Engineer: The target is the PrcB C-terminal protein from Noviherbaspirillum humi: MPSNSSFQASQSLSGTAPVQSLPFETLDRSSYSGVEQPLLTVVRDQNGWSDLWRVHTRLITPAPSQPSVDLARQMVIGVFAGTKPNGCHGIQVREITLDQGVMTVRYQEETPGPQSMCAQALTAPSHLITTAAFAGEVRFLKQP

The starting design is an 89-residue minibinder: MRVIVAFEFNLPNRSKELSTEVDADRFNEELERKLRRLEDRVLRFIEEEVEDPELRRRFIEKAREAFAELRRQFKYRRIPPHRFRRVDR

In silico complex, binder last:
């Protein structure tokens, strides 16, 4: 059943043309990425995906298997927070929308709350997802 | 190399650090015992000192996930030495 396509067309917000929320799936989420600088990236070909996976996993022995992605039909989106001082930091893709030919990837960075429990180690939070291939403009928007 | 695995709590009435020293170069039964003991101390502290039920539930979940990841990191030697505090070295 092609349930995702029908649902995408039916969403509406008051007073404006509908903005479609697109499905995506997590490929990997880690606090210890080898990508230690902030990075927001879209990967559309196999060489790019393999290069990103290699850097992302460079600190892991033995190297973990790269998730398979059909890059003719899908693409990879990665959000990387860079090096953080403790385990209370995170990063996560929350929503992907397509509106008037522009895809917006909304992501959130987590930081310590007013009450916190934090592992005391340097971290590099990351979230890698896959979604339907899109050749047009992709913008990243950090949510509060 | 010996490192400190630690968790710092900041709560309205209290700040607390719970920690243990481990040999990061050897994944063995001693390291597992130290991590298990620290995990038990962390979970008990959450149960006893975190008053808000929703926050308590989230901290328990985070703690369990953190210790699962720590075990993986030490088992597969994935811990770069600079990620943790060192014991006087």

Where do they meet?

Analyst: Everything here, structures and outcomes alike, is computed rather than measured. The binder's first strand runs alongside target S116 to Q120, with binder N10, E8 and A6 making backbone hydrogen bonds to target S116, C118 and Q120. Binder F9, I46, F59 and A63 surround target M117. The binder's second helix passes target Y32, and its tail reaches target E36, L59, A121 and L122. Each variant is compared with the template, the best design so far, and substitutions always refer to the binder.

Engineer: Which direction does predicted binding move with F7Y+P12R+E69M?

Analyst: Sharply downward. In the template, F7 rests against target A119, P12 against target Q115 and E69 against target Y32. The variant cannot be placed reliably, so its contacts are unknown and no single substitution can be blamed.

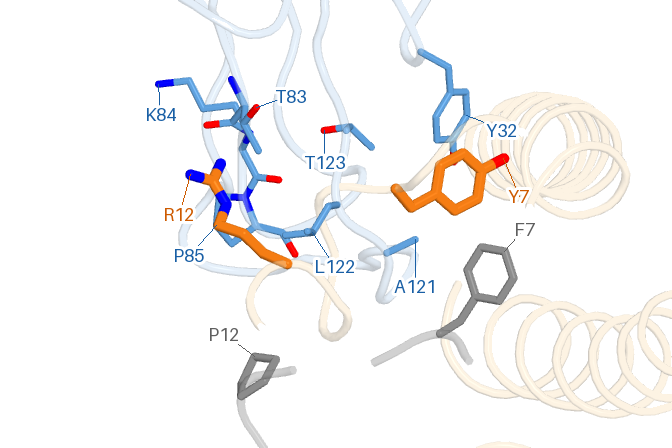
F7Y and P12R are overlaid on the template's pose near target Y32, A121 and L122, with old side chains gray, new ones orange and target residues blue. These views use one predicted model apiece and draw its polar contacts as dashes; the text counts only contacts that most of the models share.

Engineer: What's the predicted outcome of I46F+R77K+R78Q?

Analyst: A reduction. F46, in the first helix, still meets target M117. In the tail loop, K77 only brushes the target, as arginine did, while Q78 settles against target I60. Binder E69 loses target Y32, but other contacts form along the target strand, so the cause is unclear.

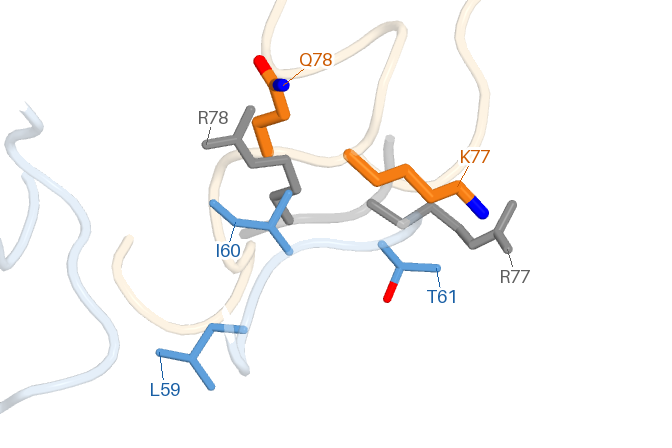
R77K and R78Q appear with target L59, I60 and T61.

Engineer: What does E8D do to the modelled affinity?

Analyst: It lowers it greatly, leaving no dependable binding arrangement. E8 pairs its backbone with target C118 and lies against target Q120. Aspartate keeps the charge but is shorter and less suited to strands, so reach or strand preference may matter here.

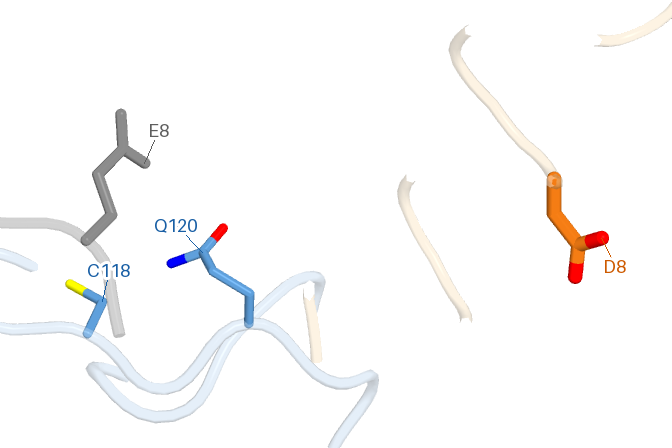
E8D is overlaid on the template's pose beside target C118 and Q120.

Engineer: Is E8M+R83S+F84H predicted to be favourable or unfavourable?

Analyst: Strongly unfavourable, and the binder's position is again uncertain. Besides replacing E8, it removes the arginine that forms a salt bridge with target E36 and the phenyl ring against target A121. Serine cannot replace that charge and histidine is more polar than phenylalanine, but their effects are inseparable here.

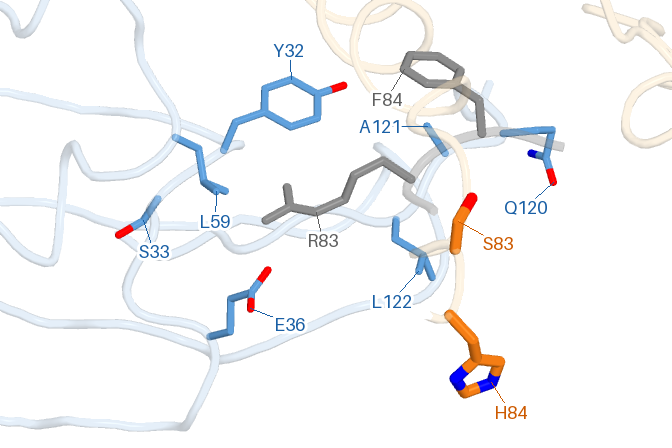
R83S and F84H are overlaid on the template's pose near target E36, A121 and L122.

Engineer: Which way does computed binding go with A6Y?

Analyst: Downward. Tyrosine keeps alanine's backbone bond and contact with target Q120. Binder E8 gains a hydrogen bond to that glutamine, and at target M117, binder F7 moves in while I46 loses touch. The larger ring may shift the fit around the strand.

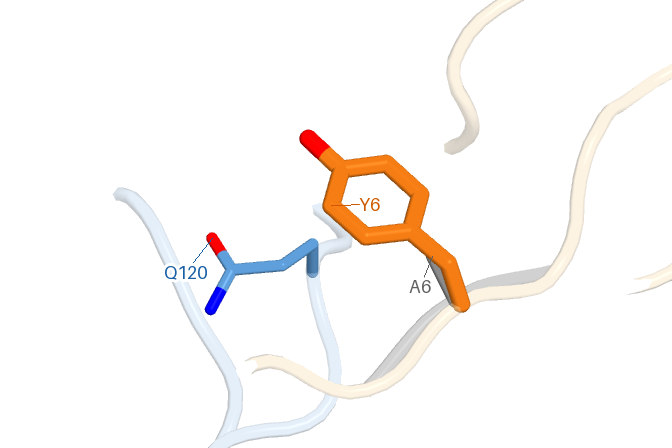
A6Y is shown beside target Q120.

Engineer: What outcome is predicted for Y76H?

Analyst: An improvement, and this becomes the template. At the end of the second helix, tyrosine only grazes target T61 and P62, whereas H76 makes a backbone hydrogen bond with T61. Binder Q73 also gains a hydrogen bond to target Y32. The smaller ring may let this end settle against the target loop.

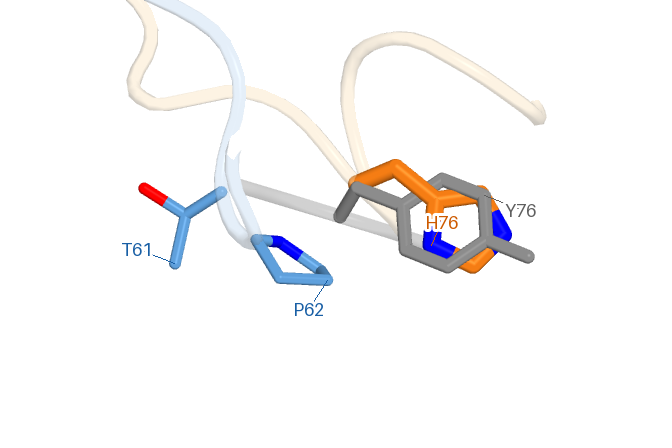
Y76H is shown with target T61 and P62.

Engineer: What does E17M+L55K+F84I do to predicted affinity?

Analyst: It lowers it substantially. Position 17, in the second strand, stays marginal to target Q120, and K55 meets target Q115 as leucine did. I84 loses the phenylalanine's contact with target A121, while binder I46 and K62 leave target M117. That lost coverage could explain the drop.

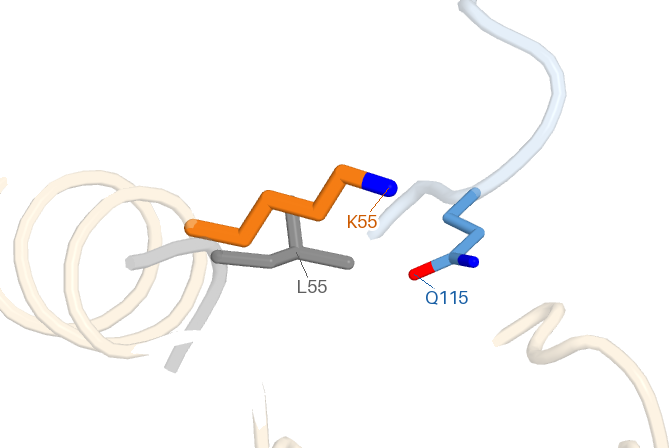
L55K appears next to target Q115.

Engineer: Do the predictions make L31P+Q73Y+P81A favourable or unfavourable?

Analyst: Favourable, and all three join H76 in the template. Positions 31 and 81 make no lasting target contact before or after. Y73 trades glutamine's hydrogen bond to target Y32 for one to target S30, and lies against target Y32 and I60. Binder E69 gains hydrogen bonds to target S31, and binder K62 leaves target M117 for a salt bridge with target E110. A ring with a hydroxyl plausibly suits this mixed patch, though no variant isolates it.

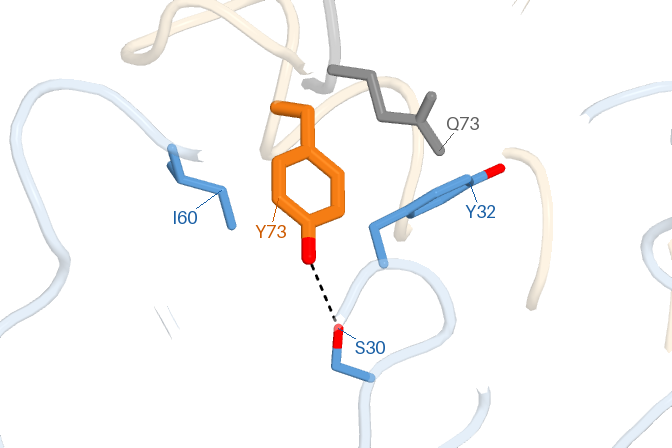
Q73Y is shown among target S30, Y32 and I60.

Engineer: Which direction does modelled binding move with L55F+F59E+I79L?

Analyst: Steeply downward. F55 stays against target Q115, and L79 merely skims target L59. Binder F59 covers target S116 and M117, whereas E59 offers just a hydrogen bond to the M117 backbone. Binder A63 also loses M117, and the K62 salt bridge disappears. Putting a charge into this hydrophobic cluster is a likely cost.

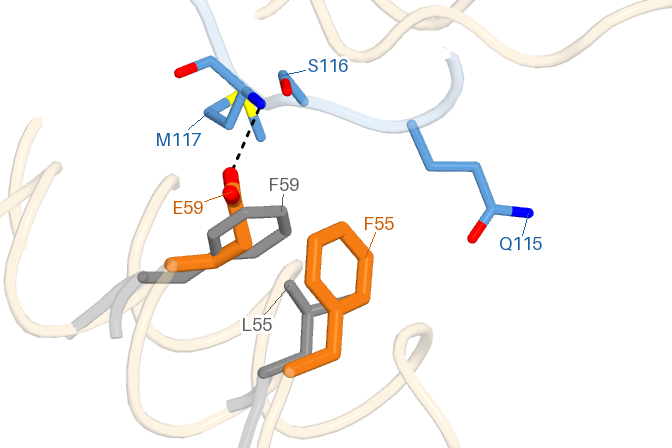
F59E and L55F appear with target Q115, S116 and M117.

Engineer: What's the computed outcome of F7I+E69Q+Y73T?

Analyst: A reduction. I7 keeps target A119 and adds target M117. Q69 bonds to the backbone of target R29 and S31 but loses glutamate's other hydrogen bond to S31. T73 hardly reaches target Y32 and gives up target S30 and I60, and the K62 salt bridge goes too. Threonine is probably too short for that patch, though it is not tested alone.

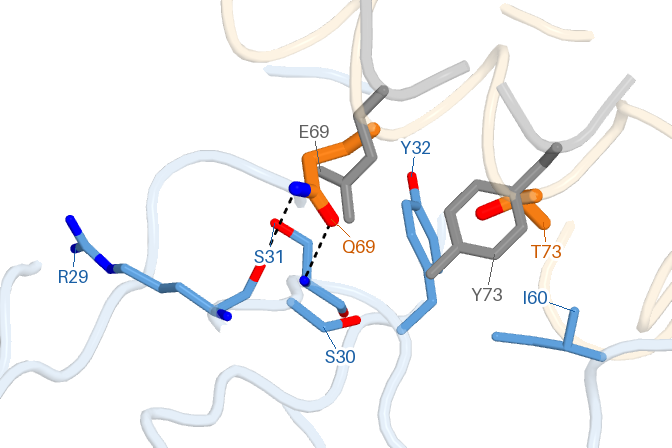
E69Q and Y73T are shown with target R29, S30, S31, Y32 and I60.

Engineer: What does L70W+H76N+P80R do to the expected affinity?

Analyst: Nothing meaningful, so the template stays. Leucine 70 only grazes target Y32, while tryptophan hydrogen-bonds to it and contacts target A119. R80 adds a backbone bond to proline's contact with target L59. H76 by now only skirts the target loop, as does N76. Binder H82 loses target L59 and binder R83 its bond to target S33, perhaps offsetting the gains.

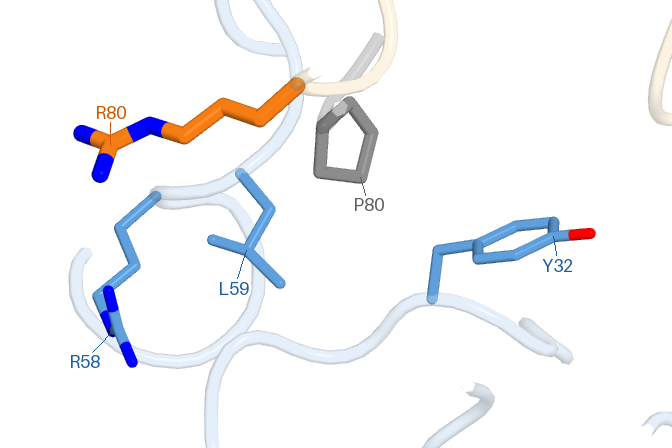
P80R appears with target Y32, R58 and L59.

Engineer: Is E39R favourable or unfavourable for predicted binding?

Analyst: Neither; it looks neutral and is not kept. This first-helix position makes no persistent target contact with either side chain, which probably explains why reversing its charge is tolerated.

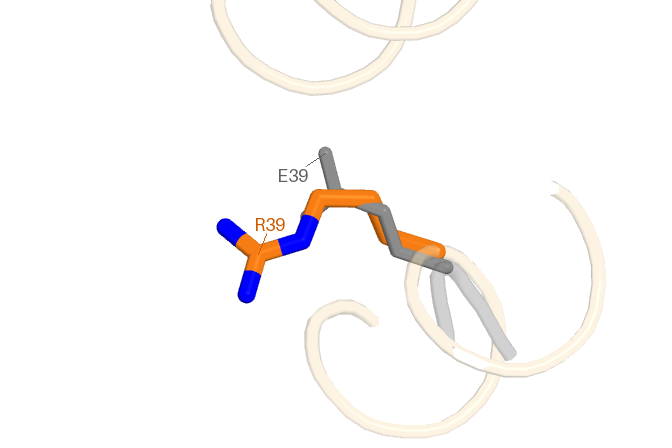
E39R is shown, with no target residue close enough to draw.

Engineer: Which way does predicted binding go with F59R+R78Q+P80F?

Analyst: Downward. R59 keeps the ring's contacts with target S116 and M117 and bonds to the backbone of target Q115. Q78 loses arginine's backbone bond with target T61, and position 80 moves from target L59 to target Y32. Binder L55 loses target Q115, and the K62 salt bridge breaks. As with glutamate, a charge at binder position 59 may be a poor match.

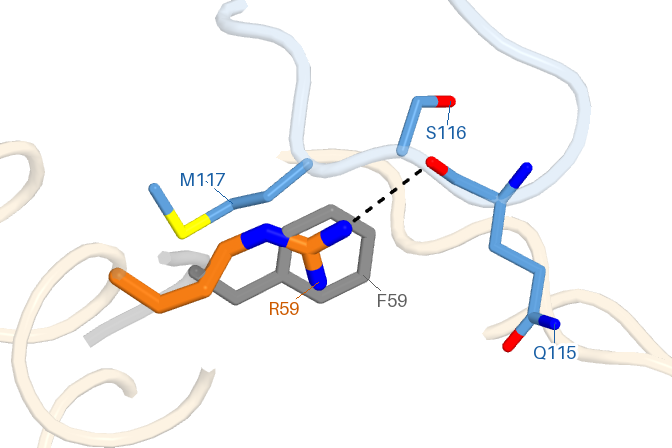
F59R is shown against target Q115, S116 and M117.

Engineer: What's the modelled outcome of E8T+L11Q+L70R?

Analyst: A large reduction. T8 retains the pairing with target C118 and adds a hydrogen bond to target Q120. Q11 remains peripheral, and R70 hydrogen-bonds to target Y32. Binder P12, E69 and F84 lose some contact, but that hardly explains so large a fall. Every variant replacing E8 fares badly, even with strand-friendly threonine, which suggests that glutamate itself matters.

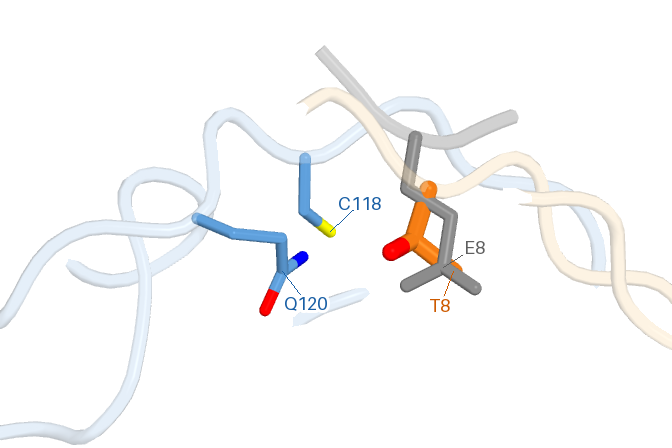
E8T appears beside target C118 and Q120.

Engineer: What does R78P do to computed affinity?

Analyst: Nothing meaningful; it holds steady and the template is unchanged. Proline loses the backbone bond with target T61, while binder E69 takes over from Y73 in bonding to target S30 and binder L70 meets target Y32. The T61 bond seems dispensable, so its loss alone is unlikely to explain the drop with F59R+R78Q+P80F.

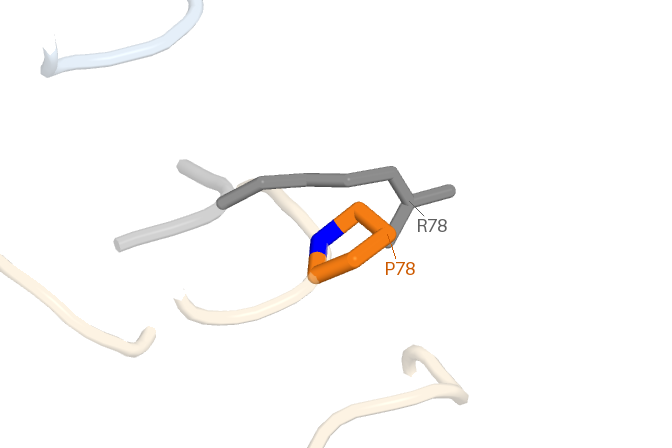
R78P is shown with the template laid onto the variant's pose and no target residue close enough to draw.

Engineer: Is F9N+A63K+R77I expected to be favourable or unfavourable?

Analyst: Strongly unfavourable, with no trustworthy placement on the target. In the template, F9 and A63 flank target M117, and R77 lies along target I60 and P64. A polar amide and a long charged chain probably suit the methionine poorly, though R77I may contribute.

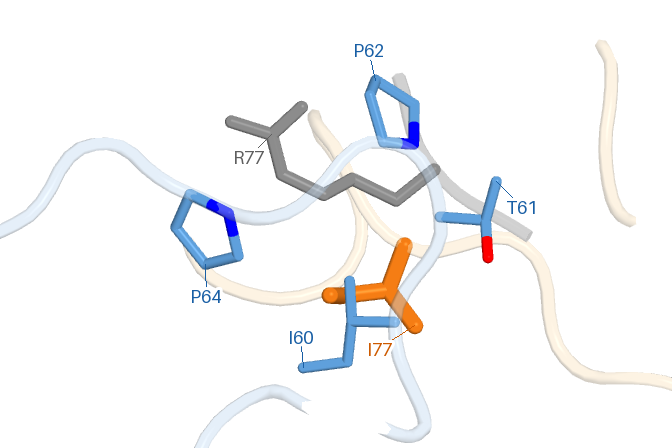
R77I is overlaid on the template's pose near target I60, T61, P62 and P64.

Engineer: Which direction does predicted binding move with E69R?

Analyst: Far downward. Glutamate hydrogen-bonds to the backbone and side chain of target S31 and rests against target Y32, whereas arginine only brushes Y32. Binder K62 loses its salt bridge, Y73 its bond to target S30 and F84 its contact with target Y32. Arginine cannot stand in as a hydrogen-bond acceptor, and the poorer methionine and glutamine variants are consistent with a preference for carboxylate.

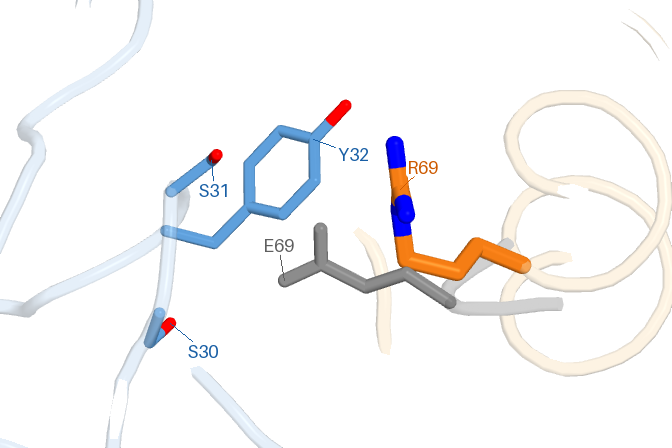
E69R is shown with target S30, S31 and Y32.

Engineer: Which design comes out best overall?

Analyst: The one carrying L31P+Q73Y+Y76H+P81A, which has a confidently modelled interface and is predicted to bind better than the start: MRVIVAFEFNLPNRSKELSTEVDADRFNEEPERKLRRLEDRVLRFIEEEVEDPELRRRFIEKAREAFAELRRYFKHRRIPAHRFRRVDR

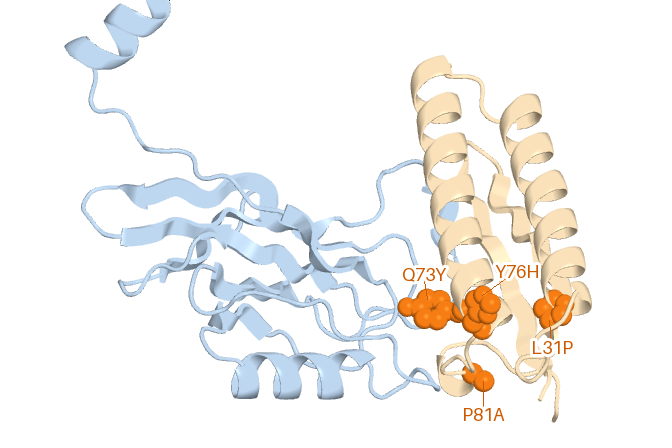
The final complex shows the target in pale blue and the binder in pale orange, with side chains that differ from the start as orange spheres.

Engineer: What does this target want from a binder?

Analyst: The predictions favor a strand paired with target S116, C118 and Q120, with small alanine at binder position 6 and glutamate at 8. Around target M117 they favor nonpolar side chains, namely binder F9, I46, F59 and A63, with K62 reaching target E110. At target S30 to Y32, they favor a carboxylate at binder 69 and tyrosine at 73, while histidine outperforms tyrosine at 76. In the tail, they favor keeping R83 for target E36 and aromatic F84 for target Y32 and A121. Binder positions 39 and 78 each tolerate the change tried alone.

The firmest warnings, from single substitutions, are against shortening E8, reversing the charge of E69 and putting tyrosine at position 6. Combined substitutions also argue against polar or charged groups around target M117. Extra hydrogen bonds alone do not ensure better predicted binding, since variants that gain them often lose contacts elsewhere.